Substitutions in a minibinder directed at TsaE

The target was TsaE from Actinomycetes, a protein involved in making the tRNA modification threonylcarbamoyladenosine.

Target sequence: MTAVPGRDPGADPRDHHRADPGADPGAGPGADPGAERLLGRWWLATAADTDRLGRRLGAVLRAGDLLLLSGALGAGKTALTRGIGAGMRVRGTVASPTFVLARVHPPAEPGGVVLVHVDAYRLGGAAELDDLDLDTDLAQAAVVVEWGSGLAERLGPVYLHVDLDRRPDDTRLATVSAVGGDWPERVAAVVAAAQLTVADEPAGGTGAGVPEGDVLAGD

Starting binder, 89 residues: MTKRDLIDDNDLTVRIKKTDDGDYEIYIKLETENETIYLYFEIDNSGDDDEFTFEMELYFDDDDDSLYRLEVEFNKGTEDLRVFLERIR

Backbone model:
Amino acid sequence: MTAVPGRDPGADPRDHHRADPGADPGAGPGADPGAERLLGRWWLATAADTDRLGRRLGAVLRAGDLLLLSGALGAGKTALTRGIGAGMRVRGTVASPTFVLARVHPPAEPGGVVLVHVDAYRLGGAAELDDLDLDTDLAQAAVVVEWGSGLAERLGPVYLHVDLDRRPDDTRLATVSAVGGDWPERVAAVVAAAQLTVADEPAGGTGAGVPEGDVLAGD
Amino acid sequence: MTKRDLIDDNDLTVRIKKTDDGDYEIYIKLETENETIYLYFEIDNSGDDDEFTFEMELYFDDDDDSLYRLEVEFNKGTEDLRVFLERIR
């Protein structure tokens, strides 16, 4: 009997179609309140851009925040999370998990926020976060989830979603959207501070949601 | 020398759960000075082999030179579970 890693990364069927932009020409900002709202797209031309985005996101994260990261293997999710941990000034190593479901990083200084970094690709029905007996109340931490099948919405009704799309020239397109909260204001501050290059206009024709429907099931 | 020696009072907590399908789930909580790491393994109970062994390498100390080996040994027949953590660099 050999060990089975929690979840085979290649079993993810979520190379889903992007949501078609023309589905609802009248679906402006007043669409379904539960739908993800596109906040913008930015180029991450270099690893330094990914690090800056992460650090500025980390600087604005608060207890109770939920951040969902999606994108194919190698798209930069863990690198972004490493920047986030640095911006939050947490202790410990942010690393790409193999067999690791979660890492809990306390802040280095009093008054900081705990980071809980989760690999949802490895979470299944029996191995949900509640089964891990985490020492940290998730309402008192900032939770960053590398997106897997079917779990993220159970963590809360308010979240920020960052999708990373690795381009053939090794740059990344970051697509940022959110449900609820004051995320639009915080993201505006993050982007300004990170000095990122705007990609395309915010998707006016598809501004209501996450492309391809539900990208919660990453690659 | 026991392979359970932990560096600097790190704690290793292990829980095993048998699923309704007869498989085993192993949860490992490793507390270090700087972070808590949660690991998860499934053991497929579909064969007649009673022994399971697994090894992996971990980094956790903000130092690329600090490398640890985690070993997991489980025998389904005796229900003996052993987990070892050893600094190897």

The site comprised a target strand (V100 to H105), the preceding loop (R91 to F99) and a helical patch around D131, L132 and L134. The binder's third strand paired with the target backbone through T36, Y38 and Y40. All structures and binding changes described here were computational predictions, not experimental observations.

Each variant was built from and compared with the reference, the best design up to that point. Substituted residues always belong to the binder, and their contact partners to the target.

1. The first variant combined N34Y, M56T, E57D and D64P. Loop residue N34 had hydrogen-bonded to R91, fourth-strand M56 had rested on F99, and E57 and D64 had lacked stable contacts. With these substitutions in place, the binder was predicted to outperform the starting design, and it became the reference. Y34 lay against R91, D57 grazed P97, and binder D62 lost its hydrogen bond to G92. T56 stayed on F99 and added a hydrogen bond to the T98 backbone, a plausible source of the gain.

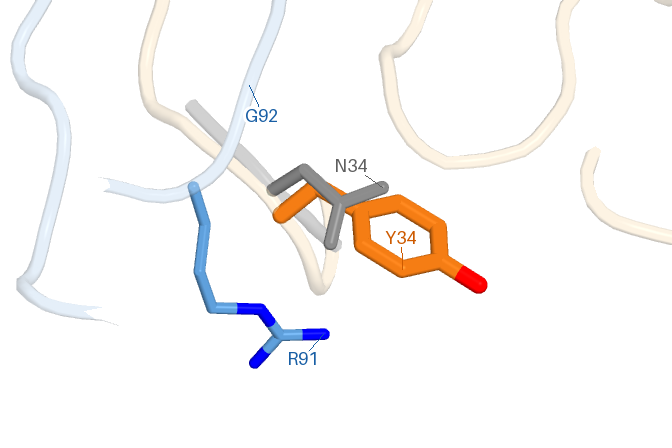
N34Y beside target R91 and G92, with the old side chain in gray, the new one in orange and target residues in blue. Only one of the repeated predictions is pictured each time, with dashes for its possible hydrogen bonds; the text follows the consensus of the predictions, so the two can differ.

2. This variant carried E33D, E42M and I43M. The backbone of loop residue E33 had bonded to R91, while third-strand E42 and I43 had no steady partners. Predicted engagement of the target waned sharply, and no reliable bound arrangement emerged. The earlier contacts did not explain so large a loss.

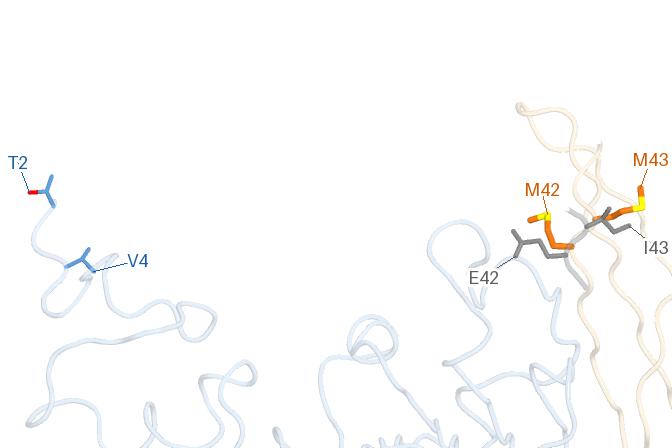
E42M and I43M with target T2 and V4.

3. R15L, E35R and Y38H were made together. R15 had bonded to the D131 backbone, and E35 had formed a salt bridge with R103. Y38 had lain against A102, V104, L132 and L134 and bonded to the D135 backbone. Judged against the reference, the set conferred greatly diminished predicted binding. The binder could not be placed with confidence. Arginine may have repelled R103, and histidine may have filled the hydrophobic patch poorly.

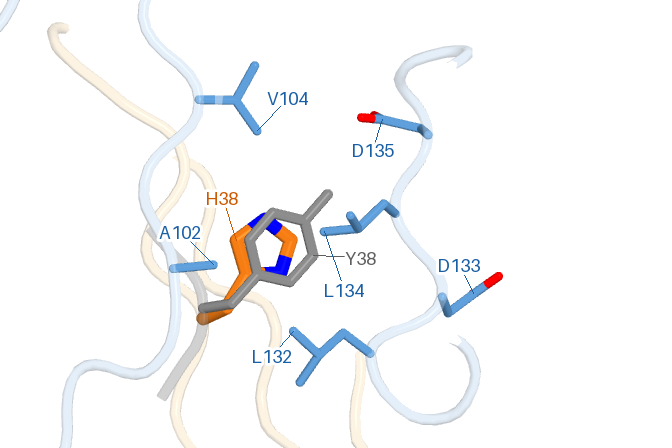
Y38H, overlaid on the reference pose, with target A102, V104 and L132 to D135.

4. Y38V, Y40I and D61H replaced the tyrosine on that patch, a second tyrosine lying on L101, and a loop aspartate whose backbone bonded to T93. The variant was modelled as by far the weaker binder and had no dependable pose. Valine and isoleucine generally suit strands, so lost side-chain coverage, perhaps at position 38, seemed likelier than a disrupted strand.

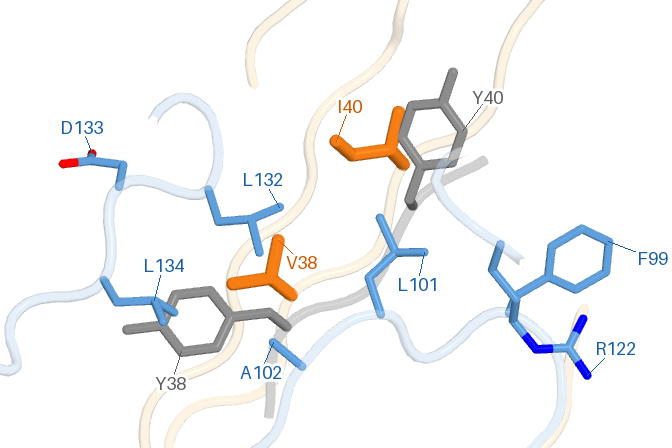
Y38V and Y40I with target residues including F99, L101, A102, L132 and L134.

5. The next set was D23E, Y27F and D61K. In the second strand, D23 had no stable contact and Y27 had leaned on D131 and L132, while D61 had bonded to T93. With these introduced, predicted affinity fell. F27 kept the tyrosine's contacts, but K61 rested on G92 without the T93 bond, and binder Y59 lost its backbone bond to R103. The cost probably lay in these loop hydrogen bonds.

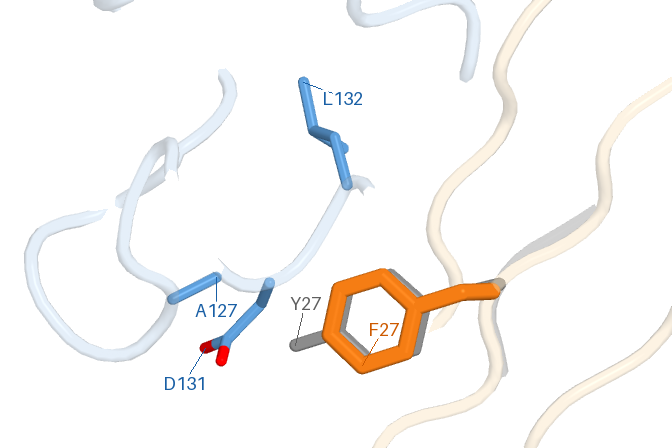
Y27F with target A127, D131 and L132.

6. D44H, F54Y and D61Y altered residues that had, respectively, brushed A3, pressed on F99 and bonded to T93. The model indicated a weakened interface. H44 made no steady contact, Y54 remained on F99, and Y61 lay against R91 and G92. Again, new packing at position 61 apparently failed to make up for the backbone bond.

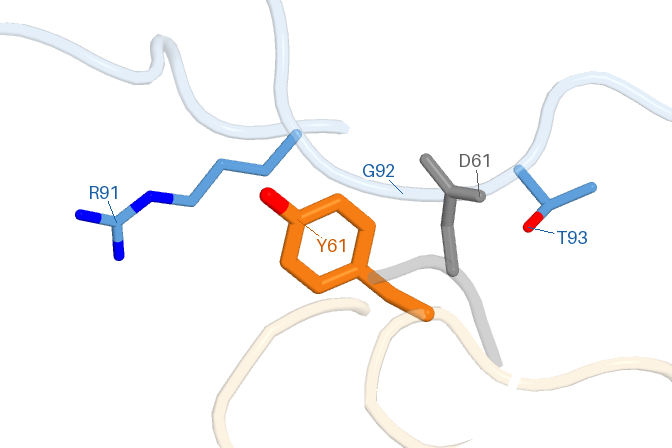
D61Y with target R91, G92 and T93.

7. This variant combined E35S, Y40N, I43V and F60L. E35 had contacted G92, T93 and R103, and Y40 had paired with the F99 backbone and covered L101. I43 had no partner, and F60 had skimmed T93. The binder was predicted to outperform the reference by a wide margin and replaced it. S35 hydrogen-bonded to R103 and nestled against R103 and H105, while N40 preserved the tyrosine's contacts. Binder E33 gained a salt bridge with R91 and binder Y59 settled onto T93, although binder Y27 left D131. A smaller residue at position 35 may have let the nearby loops fit more closely, but its effect was not isolated.

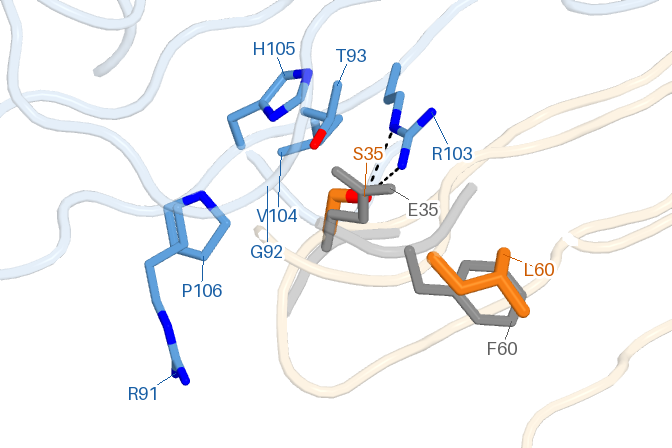
E35S and F60L with target R91 to T93 and R103 to P106.

8. E31F, E33R, T36V and D62N came next. E31 had sat near the like-charged D135, E33 had formed the R91 salt bridge, T36 had paired with V104, and D62 had regained its bond to the G92 backbone. Computed engagement of the target waned markedly. V36 kept the strand pairing and F31 grazed D135, but R33 lost hold of R91, and N62 touched G92 without bonding. Placing a positive charge beside R91 probably contributed.

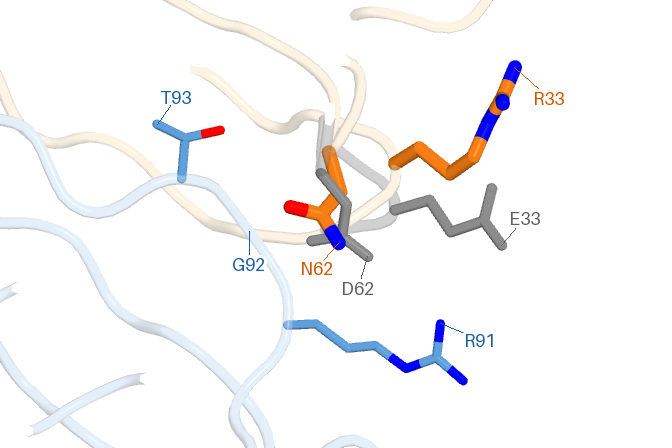
D62N and E33R with target R91, G92 and T93.

9. Of the residues changed by L39M, E42P and D49K, only L39 had held steady contacts, with F99 and V100. Judged against the reference, the set conferred improved predicted binding and was carried forward. M39 kept those contacts, P42 joined the packing around F99, and K49 stayed uninvolved. Binder K17 gained a salt bridge with D131, and binder Y27 and Y38 regained contact with D131 and V104, respectively. Fuller enclosure of F99 and the new charge pair could each have helped.

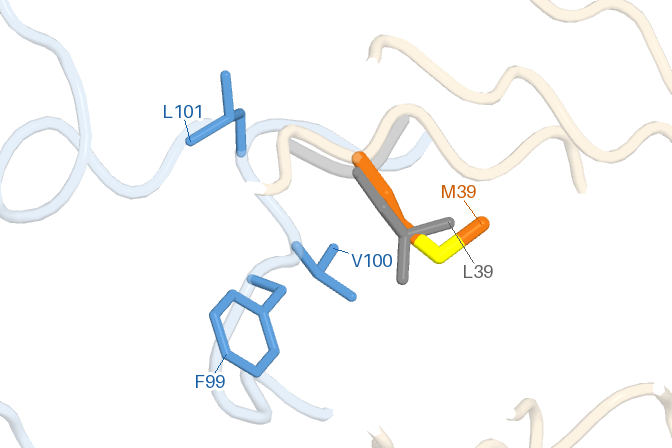
L39M with target F99, V100 and L101.

10. Y38D, P42V, E55L and D62N were built into the new reference. Y38 had covered the hydrophobic patch, P42 had lain on F99, E55 had brushed F99, and D62 had bonded to G92. The variant was predicted to be much the weaker binder, and no trustworthy complex was obtained. Burying a charged aspartate among nonpolar target side chains was a likely penalty.

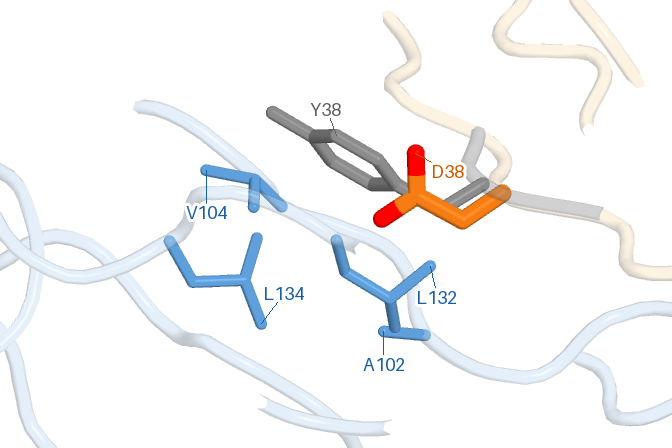
Y38D, overlaid on the reference pose, with target A102, V104, L132 and L134.

11. This variant carried Y34L, Y38F, F41I and D57F. The original residues had met R91, the hydrophobic patch, F99 and, marginally, P97, in that order. Predicted affinity fell steeply. L34 lay against R91 and G92, and F38 kept the strand pairing and most of the patch but lost V104. I41 and F57 had no steady contacts, and binder Y27 moved from D131 and L132 to L101. Poorer coverage of F99 and the patch may have accounted for the decline.

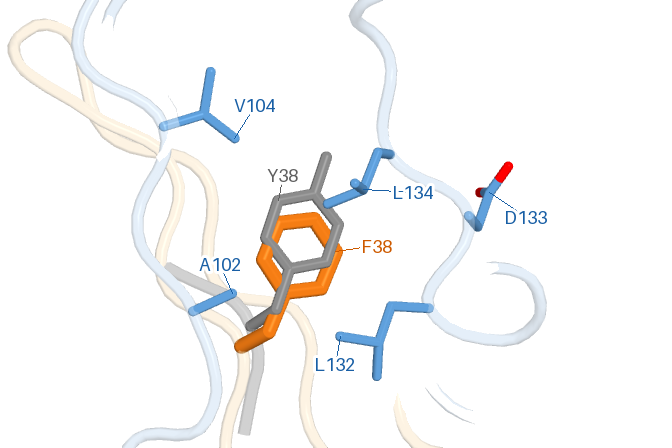
Y38F with target A102, V104, L132, D133 and L134.

12. K17E, E33D, F41K and Y59K were introduced together. K17 and E33 had formed salt bridges with D131 and R91, and F41 had rested on F99. Y59 had covered T93 and A95 while its backbone bonded to R103. The model indicated a greatly weakened interface. Both salt bridges vanished, and K59 only grazed R103. K41 still reached F99, but binder P42 no longer did, and binder T56 and D61 lost their hydrogen bonds. Charge reversal at position 17 and shorter reach at position 33 plausibly explained part of this widespread loosening.

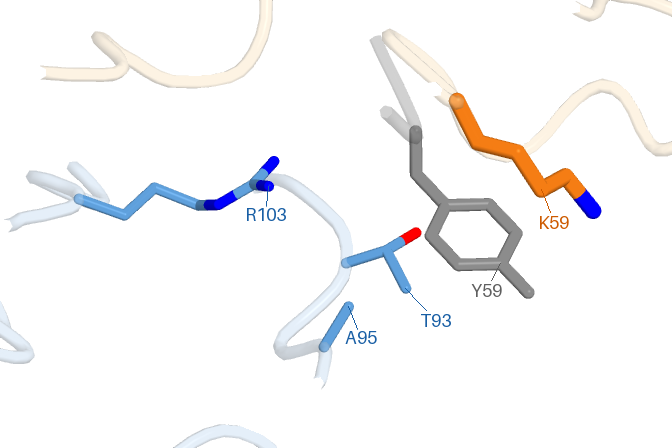
Y59K with target T93, A95 and R103.

13. Y27L, Y34E, F41L and F54L each replaced an aromatic residue. Y27 had contacted D131 and L132, Y34 had lain on R91, and both phenylalanines had touched F99. With these in place, the binder was predicted to underperform the reference. Its pose shifted, leaving L27 scarcely in contact, although L41 and L54 stayed on F99. E34 formed a salt bridge with R91 and bonded to the G92 backbone, but binder E33 lost its own bridge and binder S35 its bond to R103. The added acid thus seemed to displace an existing charge pair.

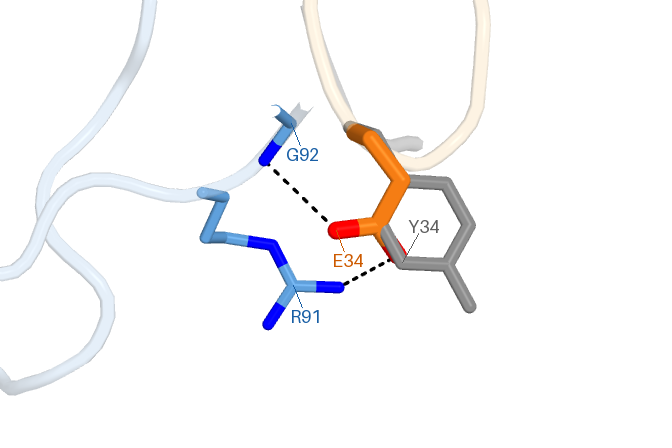
Y34E with target R91 and G92.

14. The next set was R15N, Y38N, F41W and Y59E. R15 had by now only skimmed D131, whereas Y38 had covered the hydrophobic patch, F41 had met F99, and Y59 had lain over T93 and A95. Predicted engagement waned severely, leaving no credible pose to inspect. Polar replacements for the two tyrosines may have removed too much packing surface.

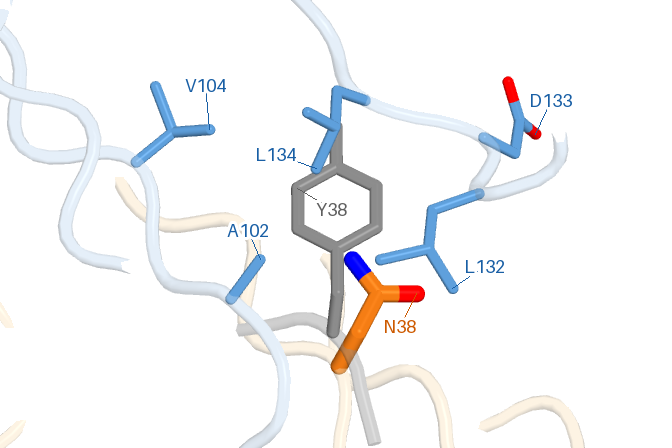
Y38N with target A102, V104, L132, D133 and L134.

15. This variant combined T36S, I37Y, F54Y and D61I. T36 had paired with V104, I37 had sat against V100 and R103, F54 had touched F99, and D61 had bonded to T93. Judged against the reference, the set conferred much poorer predicted binding. S36, Y37 and Y54 retained their predecessors' contacts, and Y37 added a hydrogen bond to R103, but I61 disengaged. Losing the T93 bond echoed variants 5 and 6, though it did not readily explain the size of the drop.

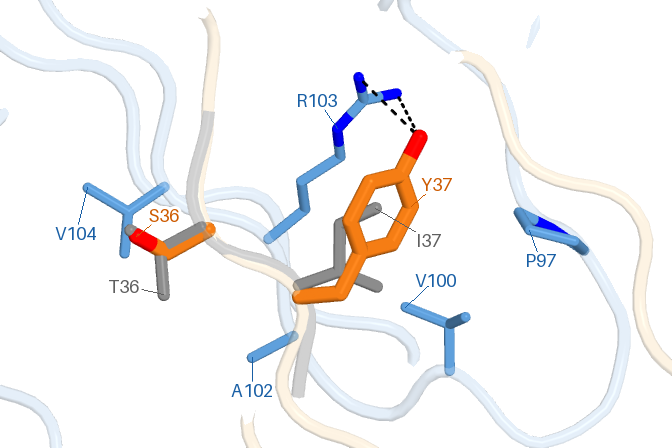
I37Y and T36S with target P97, V100, A102, R103 and V104.

16. E55Y, Y59P and D61G changed a residue at the fringe of F99, the tyrosine over T93 and A95, and the aspartate bonded to T93. The variant was modelled as neither appreciably stronger nor weaker, and the reference was retained. Y55 remained peripheral, P59 reproduced the tyrosine's packing and backbone bond to R103, and G61 bonded to T93 through its backbone. This loop apparently depended more on backbone placement than on its original side chains.

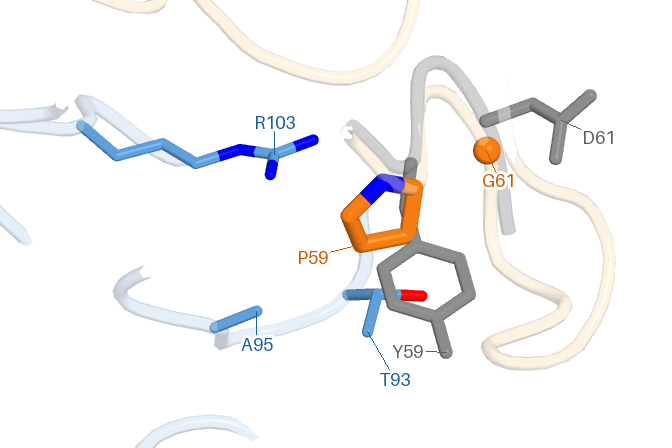
Y59P and D61G with target T93, A95 and R103.

The best design overall was variant 9. It carried N34Y, M56T, E57D and D64P from variant 1, and E35S, Y40N, I43V and F60L from variant 7, together with its own L39M, E42P and D49K. It was predicted to bind far better than the starting design, and its interface was modelled with confidence.

Final sequence: MTKRDLIDDNDLTVRIKKTDDGDYEIYIKLETEYSTIYMNFPVDNSGDKDEFTFETDLYLDDDPDSLYRLEVEFNKGTEDLRVFLERIR

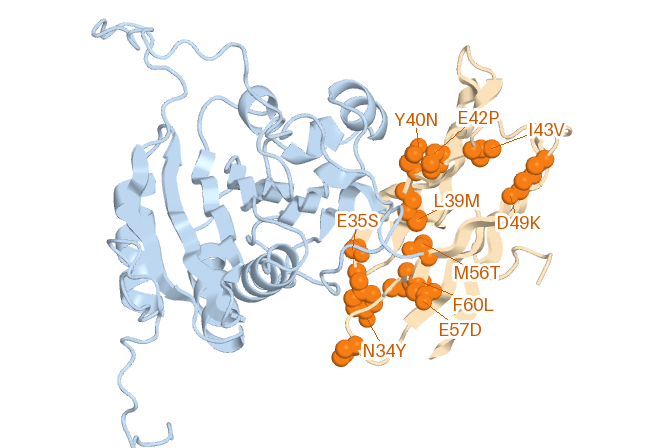
The final complex, with the target in pale blue, the binder in pale orange and side chains that differ from the start as orange spheres.

Because substitutions always came in groups, preferences at single positions remained inferences. The predictions favored a binder strand paired with the target backbone through positions 36, 38 and 40, with tyrosine at 38 covering target A102, V104, L132 and L134. Every variant replacing that tyrosine fared far worse, even with phenylalanine, whereas position 40 accepted asparagine. They also favored nonpolar side chains around target F99, supplied by binder M39, F41, P42 and F54, with T56 bonding to the neighboring target backbone.

Around this core, the predictions favored glutamate at binder position 33 and tyrosine at 34 against target R91, a small polar residue at 35 beside target R103, and lysine at 17 and tyrosine at 27 facing target D131. Positions 59 and 61 tolerated proline and glycine, which preserved their backbone bonds. The changes to avoid, on these predictions, were positive charge facing the target's arginines, loss of the aromatic residues at 27, 38 and 41, and bulky residues at 61 that gave up the bond to target T93.